# Interface edits in a minibinder against a Caulobacterales DUF3168 domain-containing protein

Target, the DUF3168 domain-containing protein: MSDKPLIDALVATLKAAPAVTAIAGQRVYGAGPRLPTYPCVVVTRAEGRAVGGVGGEGIEHLLTLTCASRFGGPEEARALVAAVRAALHDARPTLVGRRLVNLRVPYADVFAGADRETTLGIVRVRAVTEAL

Starting binder: DEYFRAFRKLNKKKLKKFIEYLKENGYEKFASLIASSGSGSIGSIALQVFNEIDMKEEEKLVKILKKFLKEN

Predicted complex (target, then binder):
């Protein structure tokens, strides 16, 4: 099952959101580069499972976006997480070849990275899509 | 989302106990992943493990962790 239409739509949504681009610019990636520049947002895990659906193939998607910052303290990562959540909460993206049934952001958090110079944020996204 | 919430309840001392609990109960992959994630915040360890497991493994690890926390 493919998550790509949803991932592409979310990346496009974030790249178009002023509050996100003010912090991360265009550094929003569906698959992370080996050597990102900071701050950035990366889709770091994406999974789907079939859900019941008469007449159409419903897929429940679980995506995890990681926000990474090297600002020196948590403020930039917190701001980026808040911007990402706000952009996705209000979004009604059109997907290529699928219908978006619902989208929600049930969890977000910010914590220190392993090397003390990096602050990480996570944003978990749940969505249901259907075939057209 | 229960994974990060449950992991957040650990501290460094309980994390060491949880690794031993996993080994004792035959969950060697989870024990190895947690032990190899190194130092750092509990959150960063949780994320490193999270990136190495799938949704089914996440659900299983959450159940094990919740049982550990209830018993310890």
């Amino acid at each position: 099952m493919s998550d790509k239409p949803l991932i592409d739509a979310l990346v496009a949504t974030l790249k178009a959101a002023p509050a996100v681009t003010a912090i991360a610019g265009q550094r929003v990636y569906g698959a992370g580069p080996r050597l990102p520049t900071y701050p950035c947002v990366v889709v770091t895990r994406a999974e789907g499972r079939a859900v019941g659906g008469v007449g159409g193939e419903g897929i429940e998607h679980l995506l995890t976006l990681t926000c990474a910052s090297r600002f020196g303290g948590p403020e930039e990562a917190r701001a980026l997480v808040a911007a990402v959540r706000a952009a996705l909460h209000d979004a009604r993206p059109t997907l290529v070849g699928r219908r978006l049934v619902n989208l929600r952001v049930p969890y977000a958090d910010v914590f220190a990275g392993a090397d003390r110079e990096t602050t990480l944020g996570i944003v978990r996204v749940r969505a249901v899509t259907e075939a057209l | 989302d229960e994974y990060f919430r449950a992991f957040r309840k650990l501290n460094k001392k309980k994390l060491k106990k949880f690794i031993e609990y996993l080994k004792e109960n035959g969950y060697e992959k989870f024990a190895s992943l947690i032990a190899s994630s190194g130092s750092g915040s509990i959150g960063s360890i949780a994320l490193q493990v999270f990136n190495e497991i799938d949704m089914k493994e996440e659900e299983k690890l959450v159940k094990i962790l919740k049982k550990f926390l209830k018993e310890n």

All structures and binding effects here are computed predictions that only experiments could confirm.

## p.Arg5Glu and p.Leu47Ala

The variant with p.Arg5Glu and p.Leu47Ala scores far below the starting binder, which remains the working design. Originally, binder Arg5 in helix 1 lies against target Tyr107, and binder Leu47 in helix 4 covers target Phe111 and Ile122. The variant cannot be placed reliably on the target. Lost packing is a plausible cause, but either edit could be responsible.

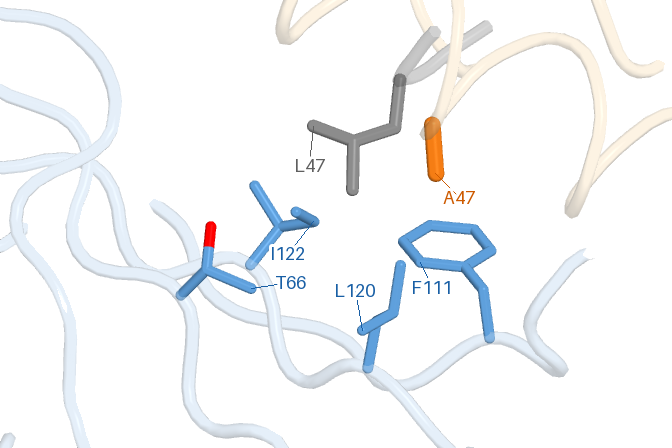
p.Leu47Ala, with the old side chain in gray, the new one in orange, and target Thr66, Phe111, Leu120 and Ile122 in blue. Dashes in these pictures mark polar contacts in a single prediction; only those that persist from model to model count as bonds in the text.

## p.Gly43Glu and p.Ile53Lys

Combining p.Gly43Glu with p.Ile53Lys is strongly disfavored by the calculation. Binder Gly43 only grazes target Phe111, while binder Ile53 makes a backbone hydrogen bond to target Arg45. No dependable complex emerges. Glutamate may crowd the aromatic ring, or lysine may repel the arginine.

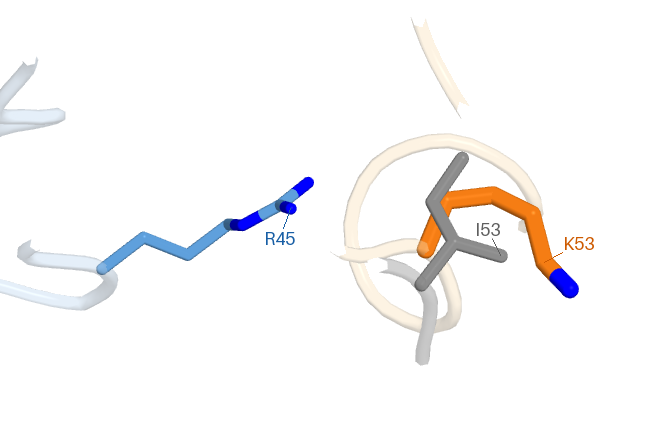
p.Ile53Lys beside target Arg45.

## p.Ile53Asp

On its own, p.Ile53Asp is predicted to bind far more weakly. An acid might seem suited to target Arg45, but the existing hydrogen bond involves the backbone, and the variant's placement is uncertain. The contacts do not explain the loss, though isoleucine may help shape this binder loop.

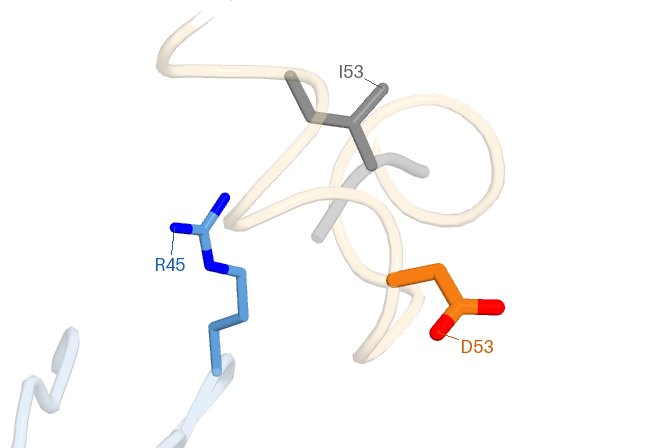
p.Ile53Asp laid onto the working design's pose, near target Arg45.

## p.Leu47Gln

The edit p.Leu47Gln is expected to reduce affinity. Binder Leu47 rests on target Phe111 and Ile122, and with glutamine the binding mode is unresolved. A polar amide probably suits this hydrophobic patch poorly.

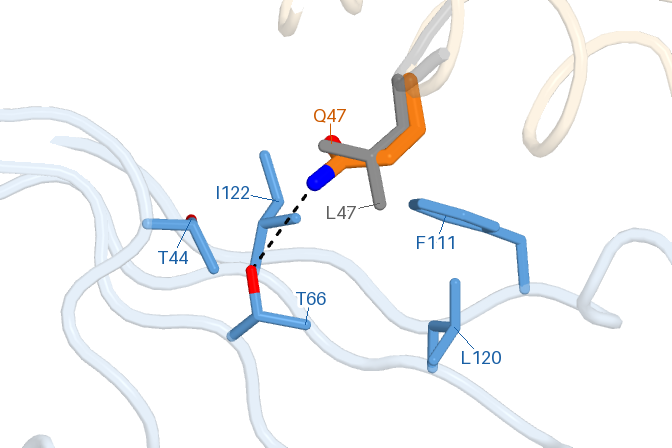
p.Leu47Gln among target Thr44, Thr66, Phe111, Leu120 and Ile122.

## p.Glu52Lys

With p.Glu52Lys, predicted binding is essentially unchanged, and the edit is not kept. Neither side chain at this helix 4 position engages the target consistently, which probably explains why the charge reversal is tolerated.

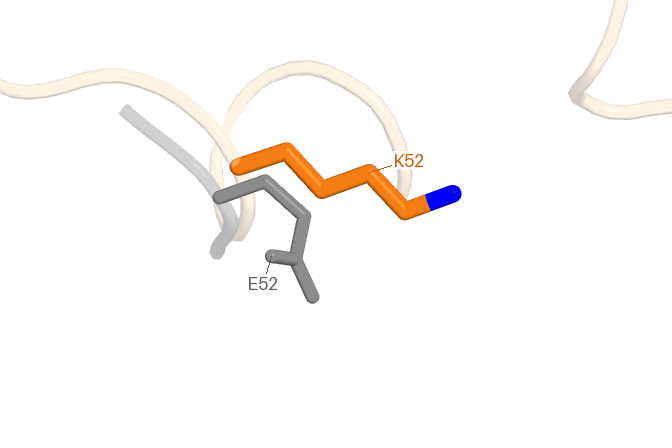
p.Glu52Lys, with no target residue close enough to draw.

## p.Phe50Glu

The p.Phe50Glu variant is predicted to bind much more tightly and becomes the working design. Binder Phe50 lies against target Arg45, Thr64 and Arg124, with a backbone hydrogen bond to Arg45. Glutamate instead forms a salt bridge with Arg45 and a hydrogen bond to Thr64. Elsewhere, binder Arg5 gains a hydrogen bond to the backbone of target Pro106 and binder Ser44 meets target Phe111, although binder Asp54 approaches the like-charged target Glu47. The gain could reflect the new polar contacts, better seating without the bulky ring, or both.

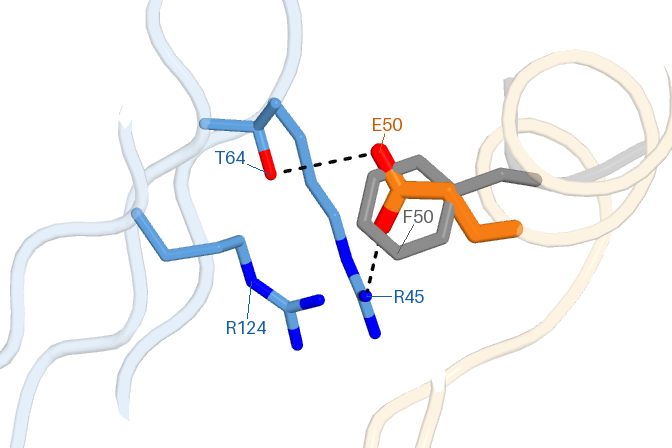
p.Phe50Glu with target Arg45, Thr64 and Arg124.

## p.Arg8Ile and p.Ser41Ala

Together, p.Arg8Ile and p.Ser41Ala score far below the working design and are dropped. Binder Arg8 forms a salt bridge with target Asp109, and binder Ser41 touches target Ala112 and hydrogen-bonds to its backbone. Neither new side chain can supply those polar interactions, but without a reliable complex or single-edit variants, the cause stays open.

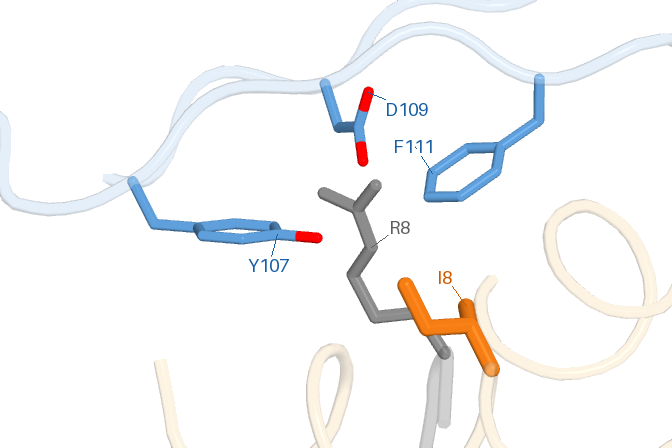
p.Arg8Ile near target Tyr107, Asp109 and Phe111.

## p.Phe4Lys and p.Glu59Tyr

The pair p.Phe4Lys and p.Glu59Tyr is expected to reduce affinity sharply. Binder Phe4 sits against target Tyr107, Ile122 and Arg124, while binder Glu59 pairs with target Arg49. The variant's position is uncertain. Lysine would bring positive charge to a partly hydrophobic site beside an arginine, and tyrosine would give up the salt bridge.

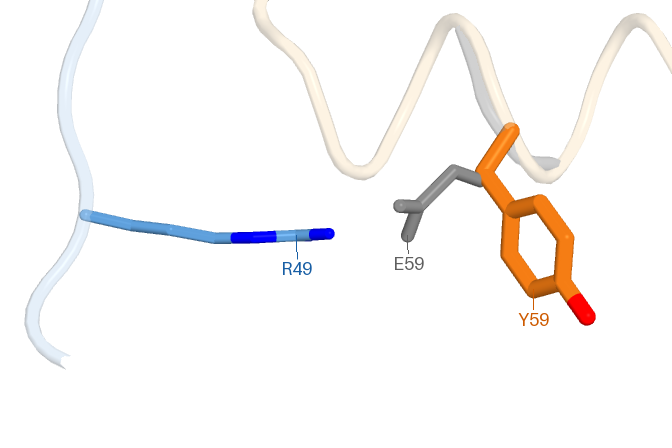
p.Glu59Tyr laid onto the working design's pose, beside target Arg49.

## p.Asp1Val and p.Ser44Ile

A variant carrying p.Asp1Val and p.Ser44Ile is predicted to bind more weakly. Binder Asp1 touches target Pro106 and forms salt bridges with target Arg124 and Arg126, whereas valine makes no lasting contact. Binder Ile44 keeps target Phe111 and trades Gly113 for Leu120. Binder Phe4 gains contact with target Phe111, but binder Leu47 loses it, and binder Ser41 loses its hydrogen bond. These losses seem to outweigh the new packing.

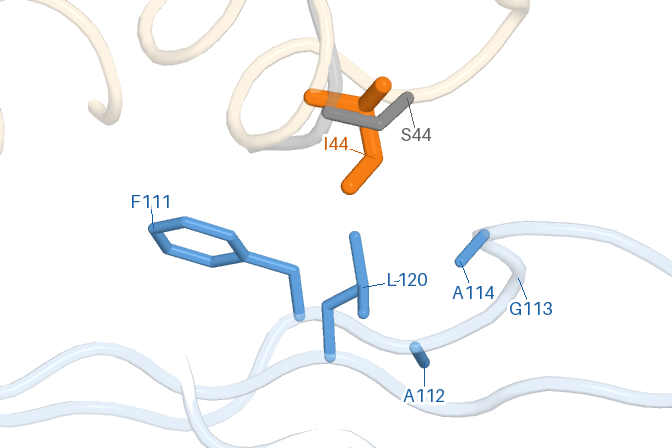
p.Ser44Ile with target Phe111, Ala112, Gly113, Ala114 and Leu120.

## p.Phe4Leu and p.Glu58Lys

Introducing p.Phe4Leu with p.Glu58Lys is heavily disfavored by the calculation. Binder Leu4 retains target Tyr107 and Arg124 but exchanges Ile122 for Phe111. Binder Glu58 bridges target Arg45 and Arg124; lysine puts like charge beside both, though it pairs with target Glu47. Binder Glu50 gains a backbone hydrogen bond, while binder Asp1, Arg5 and Ser44 lose interactions with target Arg126, Pro106 and Phe111, respectively. Repulsion is a likely contributor, but its effect is not isolated.

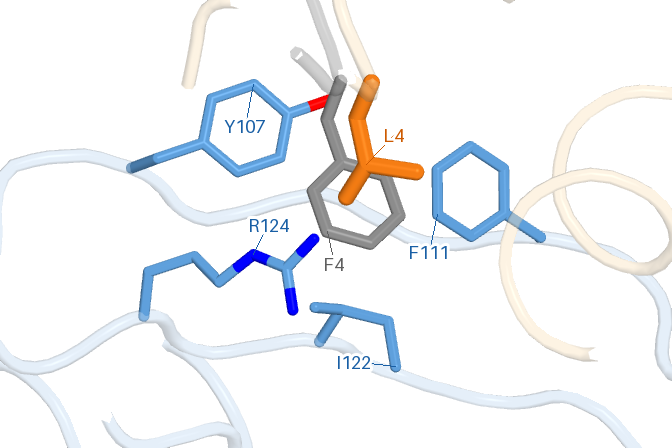
p.Phe4Leu against target Tyr107, Phe111, Ile122 and Arg124.

## p.Asp1Ser and p.Ile53Tyr

With p.Asp1Ser and p.Ile53Tyr, the binder scores far below the working design. Binder Ser1 touches target Tyr107 and Arg124 but lacks aspartate's salt bridges. Binder Tyr53 makes a backbone hydrogen bond to target Arg45, which isoleucine now only brushes. Lost charge pairing or added bulk in the loop could account for the drop.

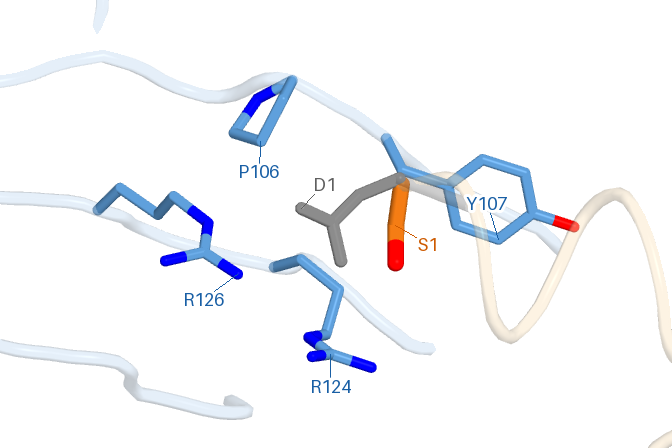
p.Asp1Ser near target Pro106, Tyr107, Arg124 and Arg126.

## p.Phe4Val

The single edit p.Phe4Val is expected to reduce affinity greatly. No trustworthy arrangement of the complex is found. Valine is probably too short to span target Tyr107, Ile122 and Arg124 as the ring does, and its branched side chain is also less suited to a helix.

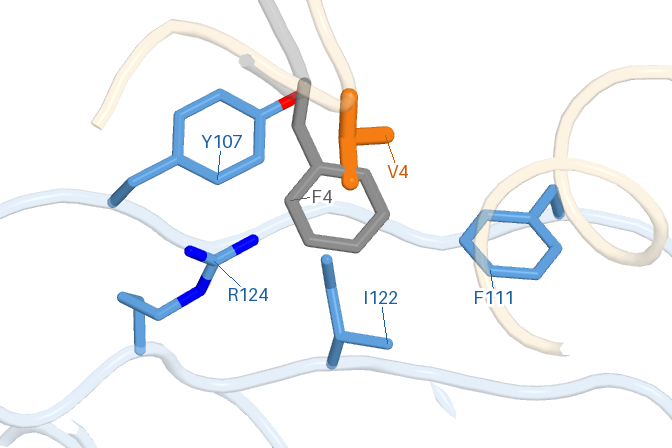
p.Phe4Val with target Tyr107, Phe111, Ile122 and Arg124.

## p.Tyr3Glu and p.Arg5Tyr

The variant combining p.Tyr3Glu and p.Arg5Tyr is predicted to bind much more weakly. Binder Tyr3 hardly reaches target Arg124, whereas binder Arg5 lies along target Tyr107 and hydrogen-bonds to the backbone of target Pro106. Tyrosine may not reproduce arginine's flexible reach, but the variant's binding mode is unclear and either edit could matter.

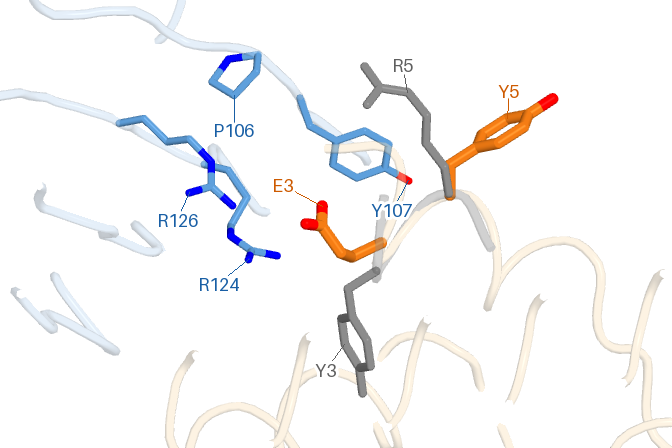
p.Arg5Tyr and p.Tyr3Glu laid onto the working design's pose, with target Pro106, Tyr107, Arg124 and Arg126.

## p.Asp1Tyr and p.Ser44Val

Pairing p.Asp1Tyr with p.Ser44Val is strongly disfavored by the calculation. Binder Tyr1 still touches target Pro106 but forms no salt bridges, and binder Arg5 loses its hydrogen bond. Binder Val44 contacts target Phe111 and Gly113, as serine does. The missing acid again offers an explanation, although a cost from valine cannot be excluded.

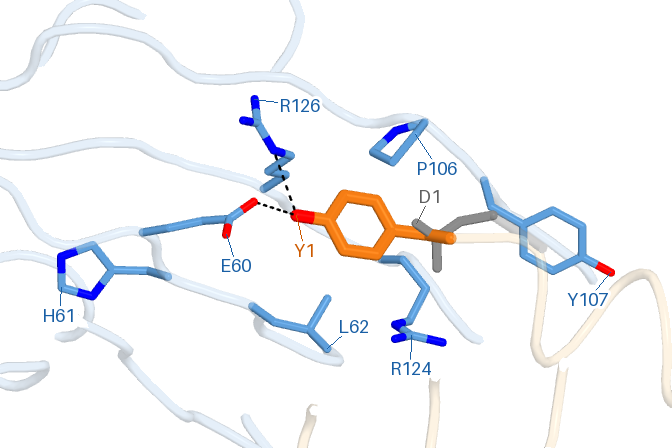
p.Asp1Tyr among target residues including Pro106, Tyr107, Arg124 and Arg126.

## p.Ile53Leu

The p.Ile53Leu variant scores about level with the working design and is not adopted. Isoleucine skims target Arg45 and Glu47, while leucine makes a backbone hydrogen bond to Arg45. Binder Asp54 also loses its close approach to target Glu47. Neither change brings a clear benefit, but the loop appears to accept a similar aliphatic residue.

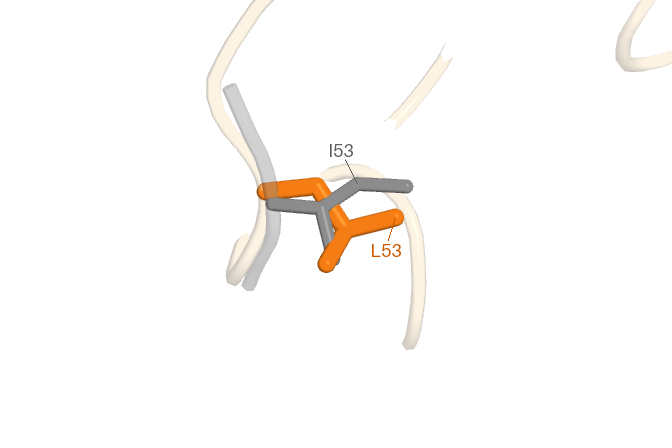
p.Ile53Leu, with no target residue near enough to show.

## p.Glu50Leu

Predicted affinity stays about the same with p.Glu50Leu, so the working design keeps glutamate. Leucine replaces the polar bonds to target Arg45 and Thr64 with packing. Binder Phe4 gains target Phe111, binder Ser44 and Asp54 gain hydrogen bonds to target Ala114 and Arg45, and binder Asp1 loses its bridge to target Arg126. A charge at position 50 thus seems dispensable, and the earlier gain may owe much to removing phenylalanine.

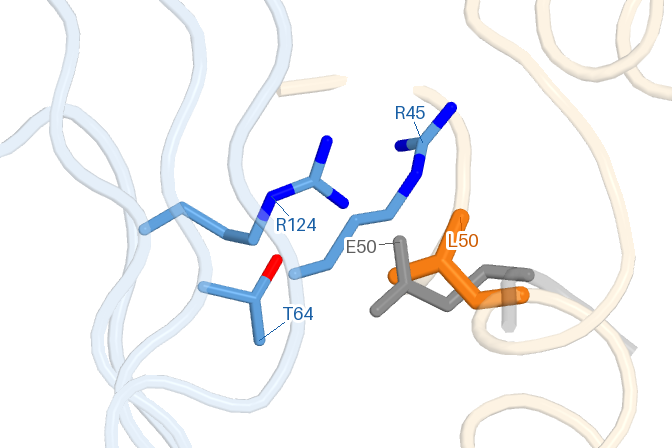
p.Glu50Leu beside target Arg45, Thr64 and Arg124.

## p.Ser41Gly and p.Glu50Gln

The edits p.Ser41Gly and p.Glu50Gln are together expected to reduce affinity steeply. Binder Gly41 loses serine's hold on target Ala112. Binder Gln50 keeps the hydrogen bond to target Thr64 and touches target Arg45 without a salt bridge, while binder Asp54 gains a backbone hydrogen bond to that arginine. Tolerance of leucine at position 50 casts suspicion on the glycine, though this variant cannot separate the edits.

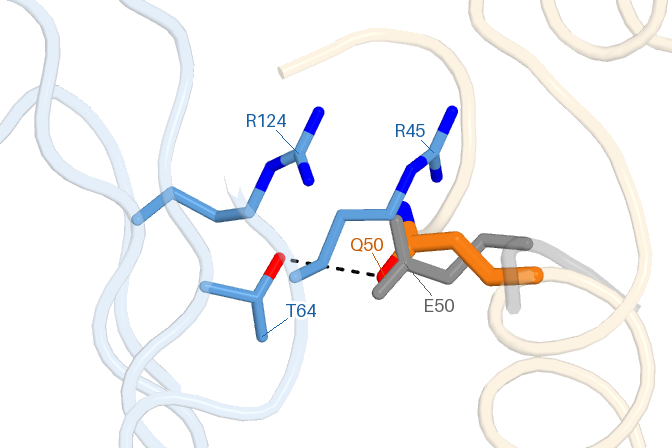
p.Glu50Gln facing target Arg45, Thr64 and Arg124.

## p.Ser36Lys and p.Ser39Pro

The combination of p.Ser36Lys and p.Ser39Pro is favored by the calculation and joins the working design. Neither serine contacts the target steadily, nor does binder Lys36, and binder Pro39 only grazes target Ala114. Binder Glu50 adds packing against target Thr64. These contacts explain little; proline may stiffen the loop leading to binder Ser41, or lysine may suit helix 3 better.

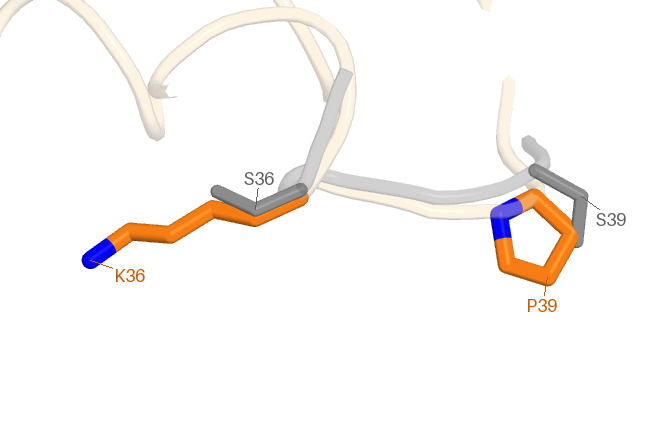
p.Ser39Pro and p.Ser36Lys, with no target residue close enough to draw.

## p.Ser36Lys, p.Ser39Pro and p.Phe50Glu

The best design overall carries these three edits and is predicted to bind far more tightly than the starting binder.

Final binder: DEYFRAFRKLNKKKLKKFIEYLKENGYEKFASLIAKSGPGSIGSIALQVENEIDMKEEEKLVKILKKFLKEN

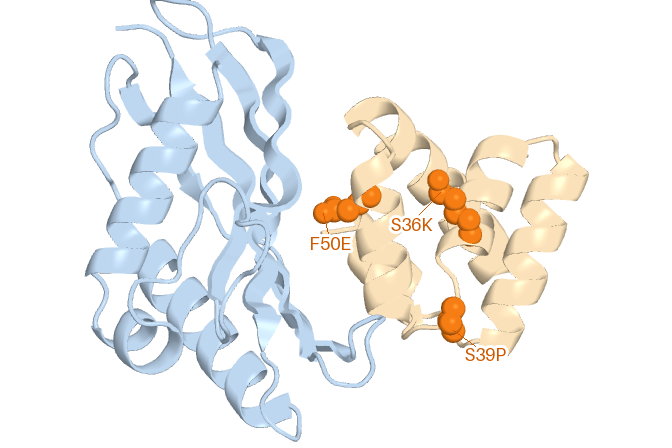
The final complex, with the target pale blue, the binder pale orange and the side chains changed by p.Ser36Lys, p.Ser39Pro and p.Phe50Glu as orange spheres.

The predictions favor hydrophobic packing on the target's strands, flanked by acids that meet its arginines. Single edits support a large hydrophobic residue at binder position 4, against target Tyr107 and Ile122, and leucine at binder position 47, against target Phe111 and Ile122. At binder position 50, glutamate or leucine is preferred to phenylalanine, and position 53 accepts isoleucine or leucine.

Paired edits suggest, less directly, keeping binder Asp1 by target Arg124 and Arg126, binder Glu58 by target Arg45 and Arg124, and binder Glu59 by target Arg49. The same holds for binder Arg5 and Ser41, which hydrogen-bond to the target's backbone. Binder Lys36 and Pro39 are favored together. Binder Met55 contacts target Glu47, Arg49 and Leu62 but is untested.

In the binder, the calculations argue against shrinking Phe4 to valine, making Leu47 polar or putting aspartate at position 53, and more tentatively against removing or reversing the acids at positions 1, 58 and 59.